A phenylalanine on a strand near the end of the chain stands out at this site on TusB, a sulfurtransferase complex subunit from Gammaproteobacteria. Nearby lie a largely hydrophobic helix face and several polar loops. The binder is a nanobody, numbered sequentially along its chain. All structures and binding outcomes here are computed, not measured.

Target: MTGRVHVLSKAPDHPRHQRCLTMLGPGDTLVLTATALKRLAHREPLDGVQAGRILALTEAPENLTLPPGCTAITHAAFVEQVLTAHQPVFW

Starting nanobody: QVQLVESGGGLVQPGGSLRLSCAASGFTFSSHPMSWVRQAPGEGFEWVSSITEDGTAYDGDSAKGRFTTSRDDAKNTLYLQMSNLQPEDTGVYYCATFLESEDQDSSFSWGQGTQVTVSS

Predicted starting complex, target first:
Amino acid sequence: MTGRVHVLSKAPDHPRHQRCLTMLGPGDTLVLTATALKRLAHREPLDGVQAGRILALTEAPENLTLPPGCTAITHAAFVEQVLTAHQPVFW
Amino acid sequence: QVQLVESGGGLVQPGGSLRLSCAASGFTFSSHPMSWVRQAPGEGFEWVSSITEDGTAYDGDSAKGRFTTSRDDAKNTLYLQMSNLQPEDTGVYYCATFLESEDQDSSFSWGQGTQVTVSS
């Protein structure tokens, strides 16, 4: 199954944040922006999210505590992901 | 609103050089990473390079050793210095940025592009 790249820029308390997470499938890639990560406290863990890859957009991963299963990518890698995606989805 | 305007393209012979510029407005330029992307006729987009807020550049494979990316935050302008241009560098060059919003739709924005043609 060909998945999509989903870019989530909404904080956990925004309705689109949870809606995005519930719509992901195993072939999808989720990219979390700094805004989505800043308020990602224990209240809304990423456990059970169905995406095949979960990426965090940051230039300084050493300054962040990333959720389990989340891998950092740079802005350069993020742009490449968006450019090569078939119809990326921005939340 | 947000506006990105690329310029500096043209027709050059193989081995030639060009300097592209991107004038930015409608957002805080100095606070955003910027990128150059290109599209050859009939092909998808290719990432060329990116530059962080603090001026650190990251080059794609096609740009390494030949292109230099820089920014002038006082002029809200992004630059791409291209050297040793080859026919496969032909395409429309765009500057781009990702504009994140907490409450509204975020967007990946780019301008109209500037044409670079490398032909013998």

## Round 1: S35R/S101Y

The binder's S35, in CDR1, sits against target V79, while the backbone of S101, in CDR3, hydrogen-bonds to target K10. The pair is predicted to be strongly destabilizing for binding. No reliable pose emerges. Arginine may be too large beside the helix, though the tyrosine could also be responsible.

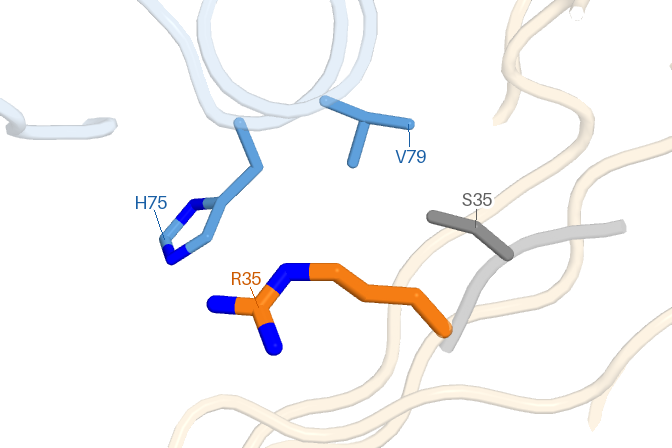
S35R near target H75 and V79, with the old side chain gray, the new one orange and target residues blue. Only one of the repeated predictions is pictured each time, with dashes for its possible hydrogen bonds; the text goes by what most predictions agree on, which may be fewer bonds.

## Round 2: D103H/D105N

In CDR3, D103 grazes target K10 and H14, and D105 forms a salt bridge with target R16. The variant's modelled binding underperforms the working design. Its placement is uncertain, but removing two negative charges beside basic residues is a plausible cost.

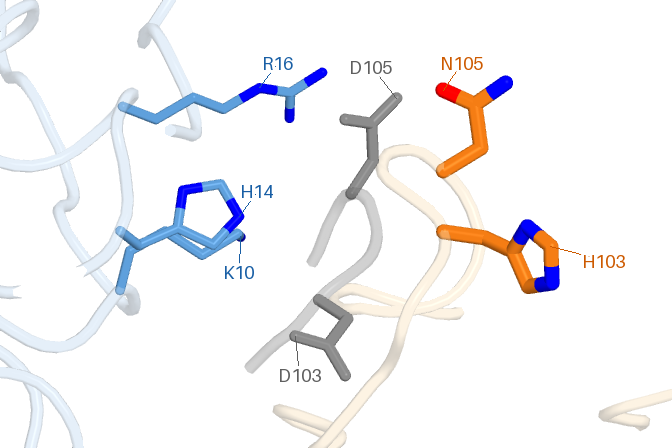
D103H/D105N overlaid on the earlier pose, with target K10, H14 and R16.

## Round 3: S106Y

The hydroxyl of S106, in CDR3, offers a small polar partner that hydrogen-bonds to target S9. With tyrosine here, predicted binding is impaired. There is no dependable pose, and the ring may simply need more room than the site allows.

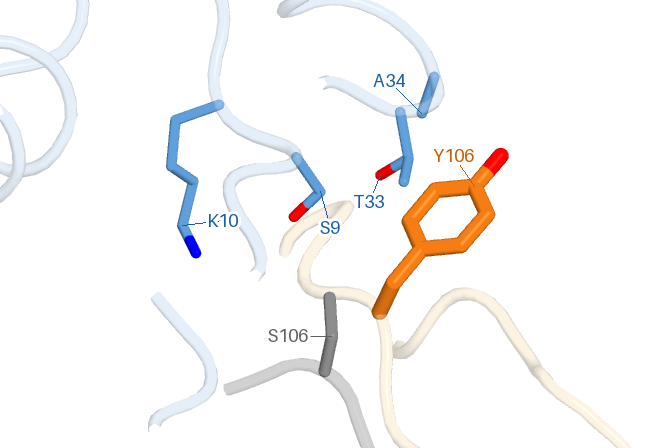
S106Y with target S9, K10, T33 and A34.

## Round 4: D105G/F108Y

D105 pairs with target R16, and F108, in CDR3, rests on target V79, V82 and F90. The computed effect on binding is destabilizing. The complex cannot be placed with confidence. Losing the salt bridge, loosening the loop or bringing a hydroxyl into a hydrophobic patch could each contribute.

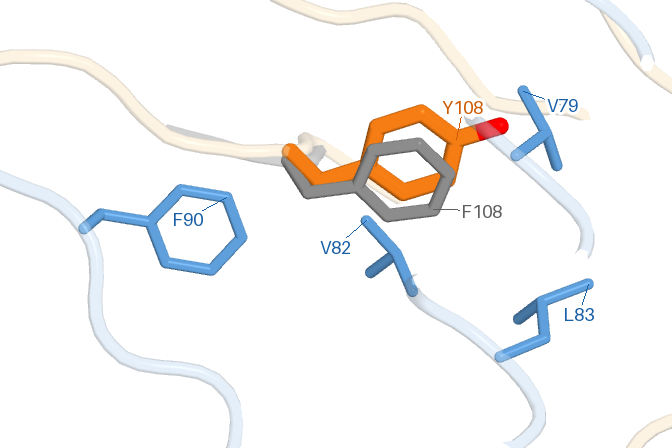
F108Y overlaid on the earlier pose, with target V79, V82, L83 and F90.

## Round 5: P33E

The binder's P33, in CDR1, lies against target H75. The glutamate variant is expected to bind less well than the working design. No trustworthy pose results, though the edit gives up a rigid ring and may put a negative charge too near target E59.

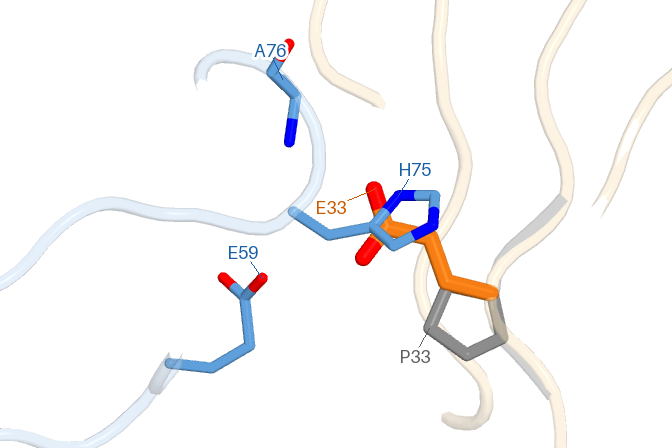
P33E overlaid on the earlier pose, with target E59, H75 and A76.

## Round 6: E53T/Y58E

Both positions are in CDR2, where E53 has no lasting contact and Y58 only brushes target E59 and A76. Predicted binding improves, and both edits are carried forward. T53 hydrogen-bonds to target E59, E58 packs against target A76, and the binder's P33 now reaches E59 too. Replacing an acid with a hydrogen-bond donor probably suits that glutamate, but neither edit is tested alone.

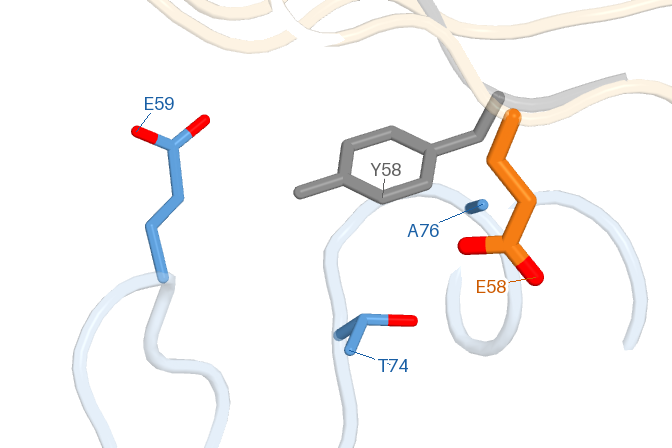
Y58E with target E59, T74 and A76.

## Round 7: F98L

F98, in CDR3, touches target V7, T33, F78 and F90. The edit is computed to stabilize binding and joins the working design. Leucine keeps only the two aromatic partners, while the binder's T53 gains packing against target E59. A smaller hydrophobic side chain may let the nanobody seat more comfortably.

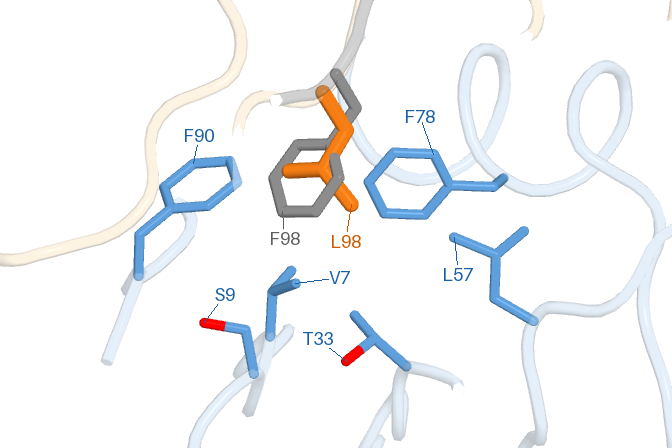
F98L with target V7, T33, F78 and F90.

## Round 8: D105L/F108G

D105 holds its salt bridge to target R16, and F108 now covers target F78 as well as V79, V82 and F90. In the prediction, this variant falls far behind the working design. It has no credible pose, probably because it strips out a charge pair and a large hydrophobic anchor together.

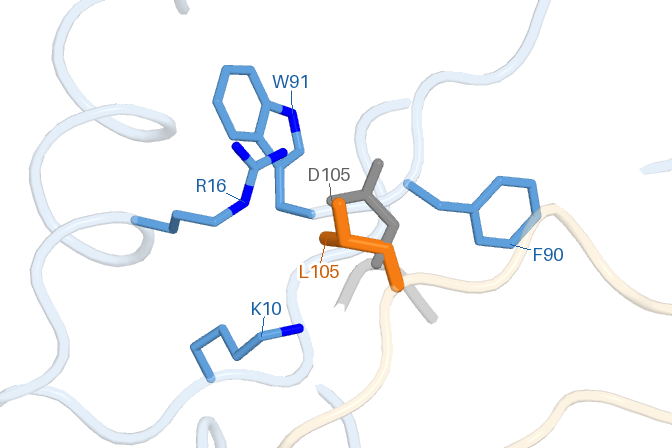
D105L with target K10, R16, F90 and W91.

## Round 9: S106P

S106 still hydrogen-bonds to target S9. With proline, modelled binding is essentially unchanged, and the working design keeps serine. P106 packs against target S9, F90 and W91, and the binder's E100 gains a hydrogen bond to the backbone of target T35. However, L98 leaves target F90 and E100 leaves target S9, so gains and losses appear to cancel.

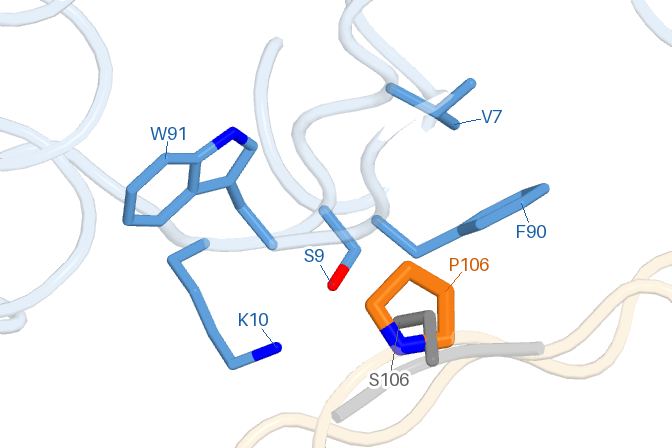
S106P with target S9, F90 and W91.

## Round 10: S101L/S107L

In CDR3, S101 bonds to target K10 through its backbone, and S107 just reaches target F90. The predicted effect on binding is neutral, and neither edit is kept. Neither leucine finds a steady partner. The binder's Q104 picks up target S9, K10 and A11, perhaps offsetting contacts lost by E100 and E102.

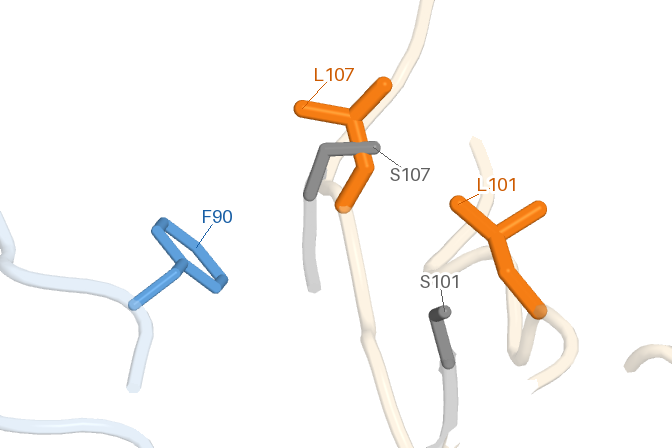
S101L/S107L with target F90.

## Round 11: S35R/E58D

The binder's S35 now hydrogen-bonds to target H75, and E58 rests on target A76. The variant's computed binding badly underperforms the working design. It yields no reliable pose. Both variants containing S35R fare very poorly, which points to crowding by arginine, although each carries a second edit.

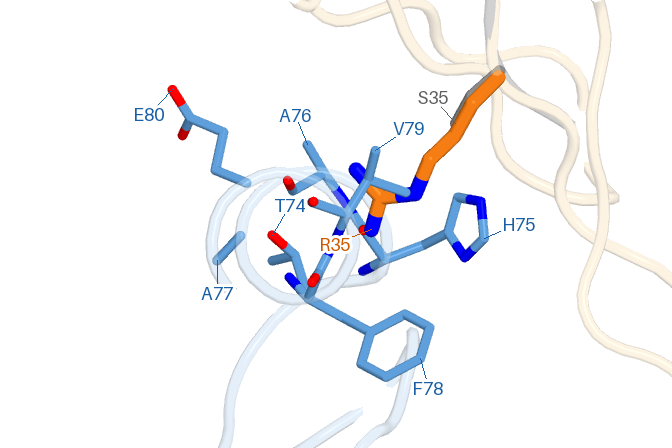
S35R overlaid on the earlier pose, with target H75, A76 and V79.

## Round 12: S107I/F108Y

S107 skims target F90, while F108 sits among target F78, V79, V82 and F90. Predicted binding is severely impaired. I107 makes no steady contact, and Y108 keeps V79 and F90 but trades F78 and V82 for L83. The binder's V37 also loses target L83, and T53 loosens its hold on target E59. The added hydroxyl may shift the whole interface, though isoleucine's part cannot be separated.

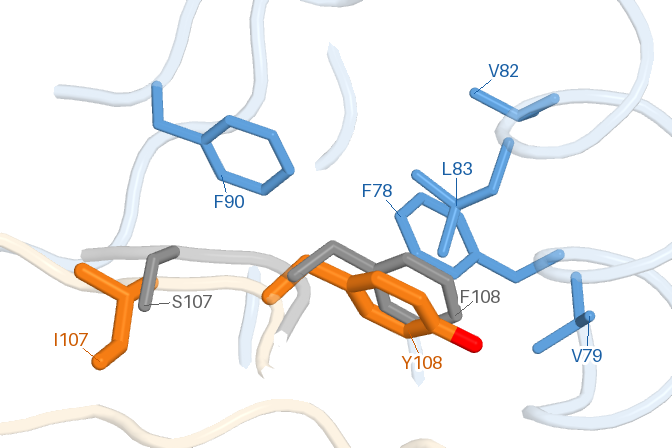
S107I/F108Y with target F78, V79, V82, L83 and F90.

## Round 13: T52Y

T52, in CDR2, packs against target E59. The edit is modelled as destabilizing for binding. Tyrosine keeps E59 and adds target H75, but the binder's S50 comes off target A76. The ring may be propping CDR2 away from the helix.

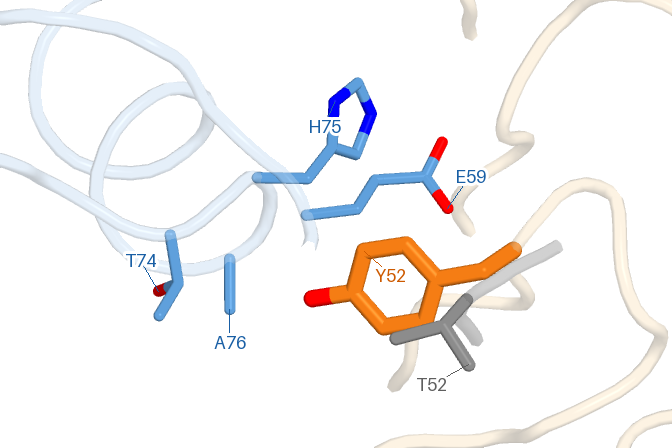
T52Y with target E59, H75 and A76.

## Round 14: S50F/T53H

In CDR2, S50 sits on target A76, and T53 packs against target E59 and hydrogen-bonds to it, including through its backbone. The variant is predicted to trail the working design by a wide margin. Its pose is unresolved, and two rings replacing small, close-fitting residues may overcrowd this edge.

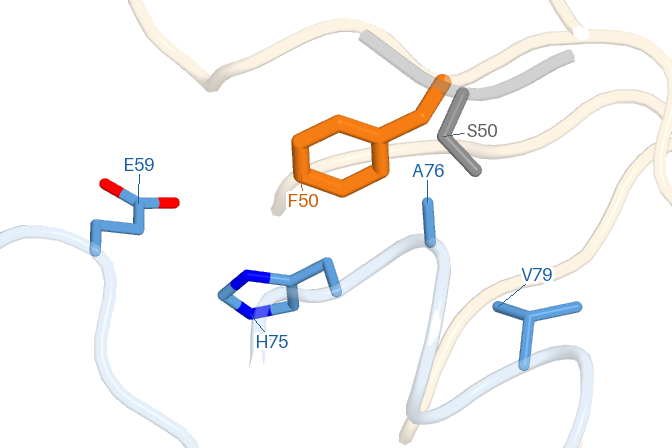
S50F with target E59, H75, A76 and V79.

## Round 15: E100D/S106P

E100, in CDR3, packs against target S9 and T33 and hydrogen-bonds to target T33 and T35, while S106 bonds to target S9. Computed binding improves, and both edits enter the working design. D100 keeps the bond to T33 and packs on target A34, and P106 meets target S9, F90 and W91. The binder's D105 adds a salt bridge to target K10, though S101 and E102 lose backbone hydrogen bonds. Since proline alone is neutral, the gain probably comes from the shorter acid or from the combination.

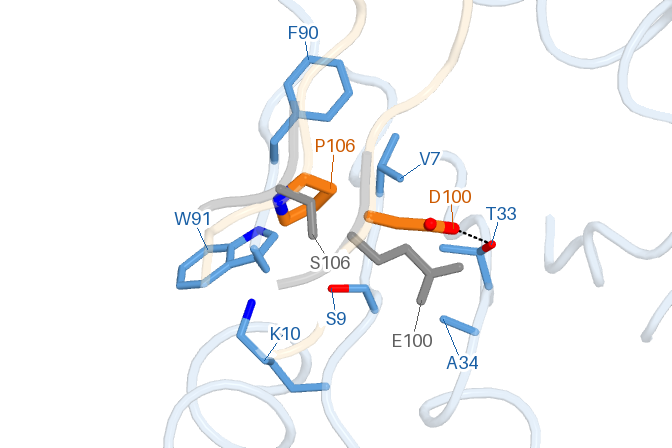
E100D/S106P with target S9, T33, A34, F90 and W91.

## Round 16: H32N/Q104E

H32, in CDR1, has no steady partner, and Q104, in CDR3, lightly touches target K10. The predicted effect on binding is neutral, so the working design stands. N32 makes no lasting contact, and E104 bonds to K10 through its backbone. D100 gains hydrogen bonds to target A34 and T35, perhaps balanced by L98 losing target F90.

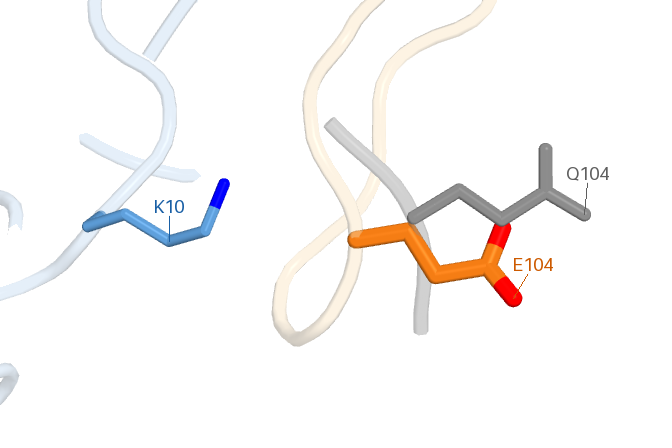
Q104E with target K10.

## The resulting design

The best design comes from round 15 and carries E53T/Y58E/F98L/E100D/S106P. It is predicted to bind far better than the starting nanobody, with moderate confidence in the modelled interface.

Final nanobody: QVQLVESGGGLVQPGGSLRLSCAASGFTFSSHPMSWVRQAPGEGFEWVSSITTDGTAEDGDSAKGRFTTSRDDAKNTLYLQMSNLQPEDTGVYYCATLLDSEDQDPSFSWGQGTQVTVSS

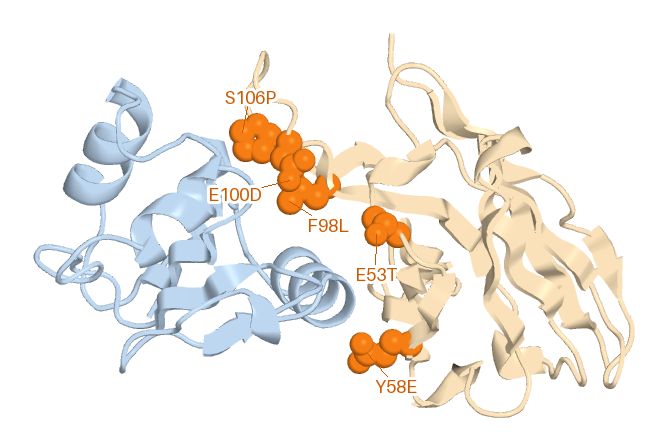
The final complex, with the target pale blue, the binder pale orange and the changed side chains as orange spheres.

## What this target wants

The predictions favor hydrophobic cover for the target's helix face and F90. On the binder, that means phenylalanine at 108 and leucine at 98, with framework V37, F45 and W110 around target L83 and W47 across target A76, V79 and E80. Those framework residues are never edited, so their role is inferred from contacts.

Along the polar loops, the predictions favor D105 between target K10 and R16, and D100 at target T33 together with P106 against target F90 and W91. Near target E59, H75 and A76, they favor compact residues at binder positions 33, 35, 50 and 52, plus the T53/E58 pair, although T53 has no steady contact in the final model.

Avoid glutamate at 33 and tyrosine at 52 or 106, each of which weakens predicted binding on its own. Variants with bulk at 35 or 50, or lacking D105 or F108, also fare poorly in the models, though those edits are only tried alongside others.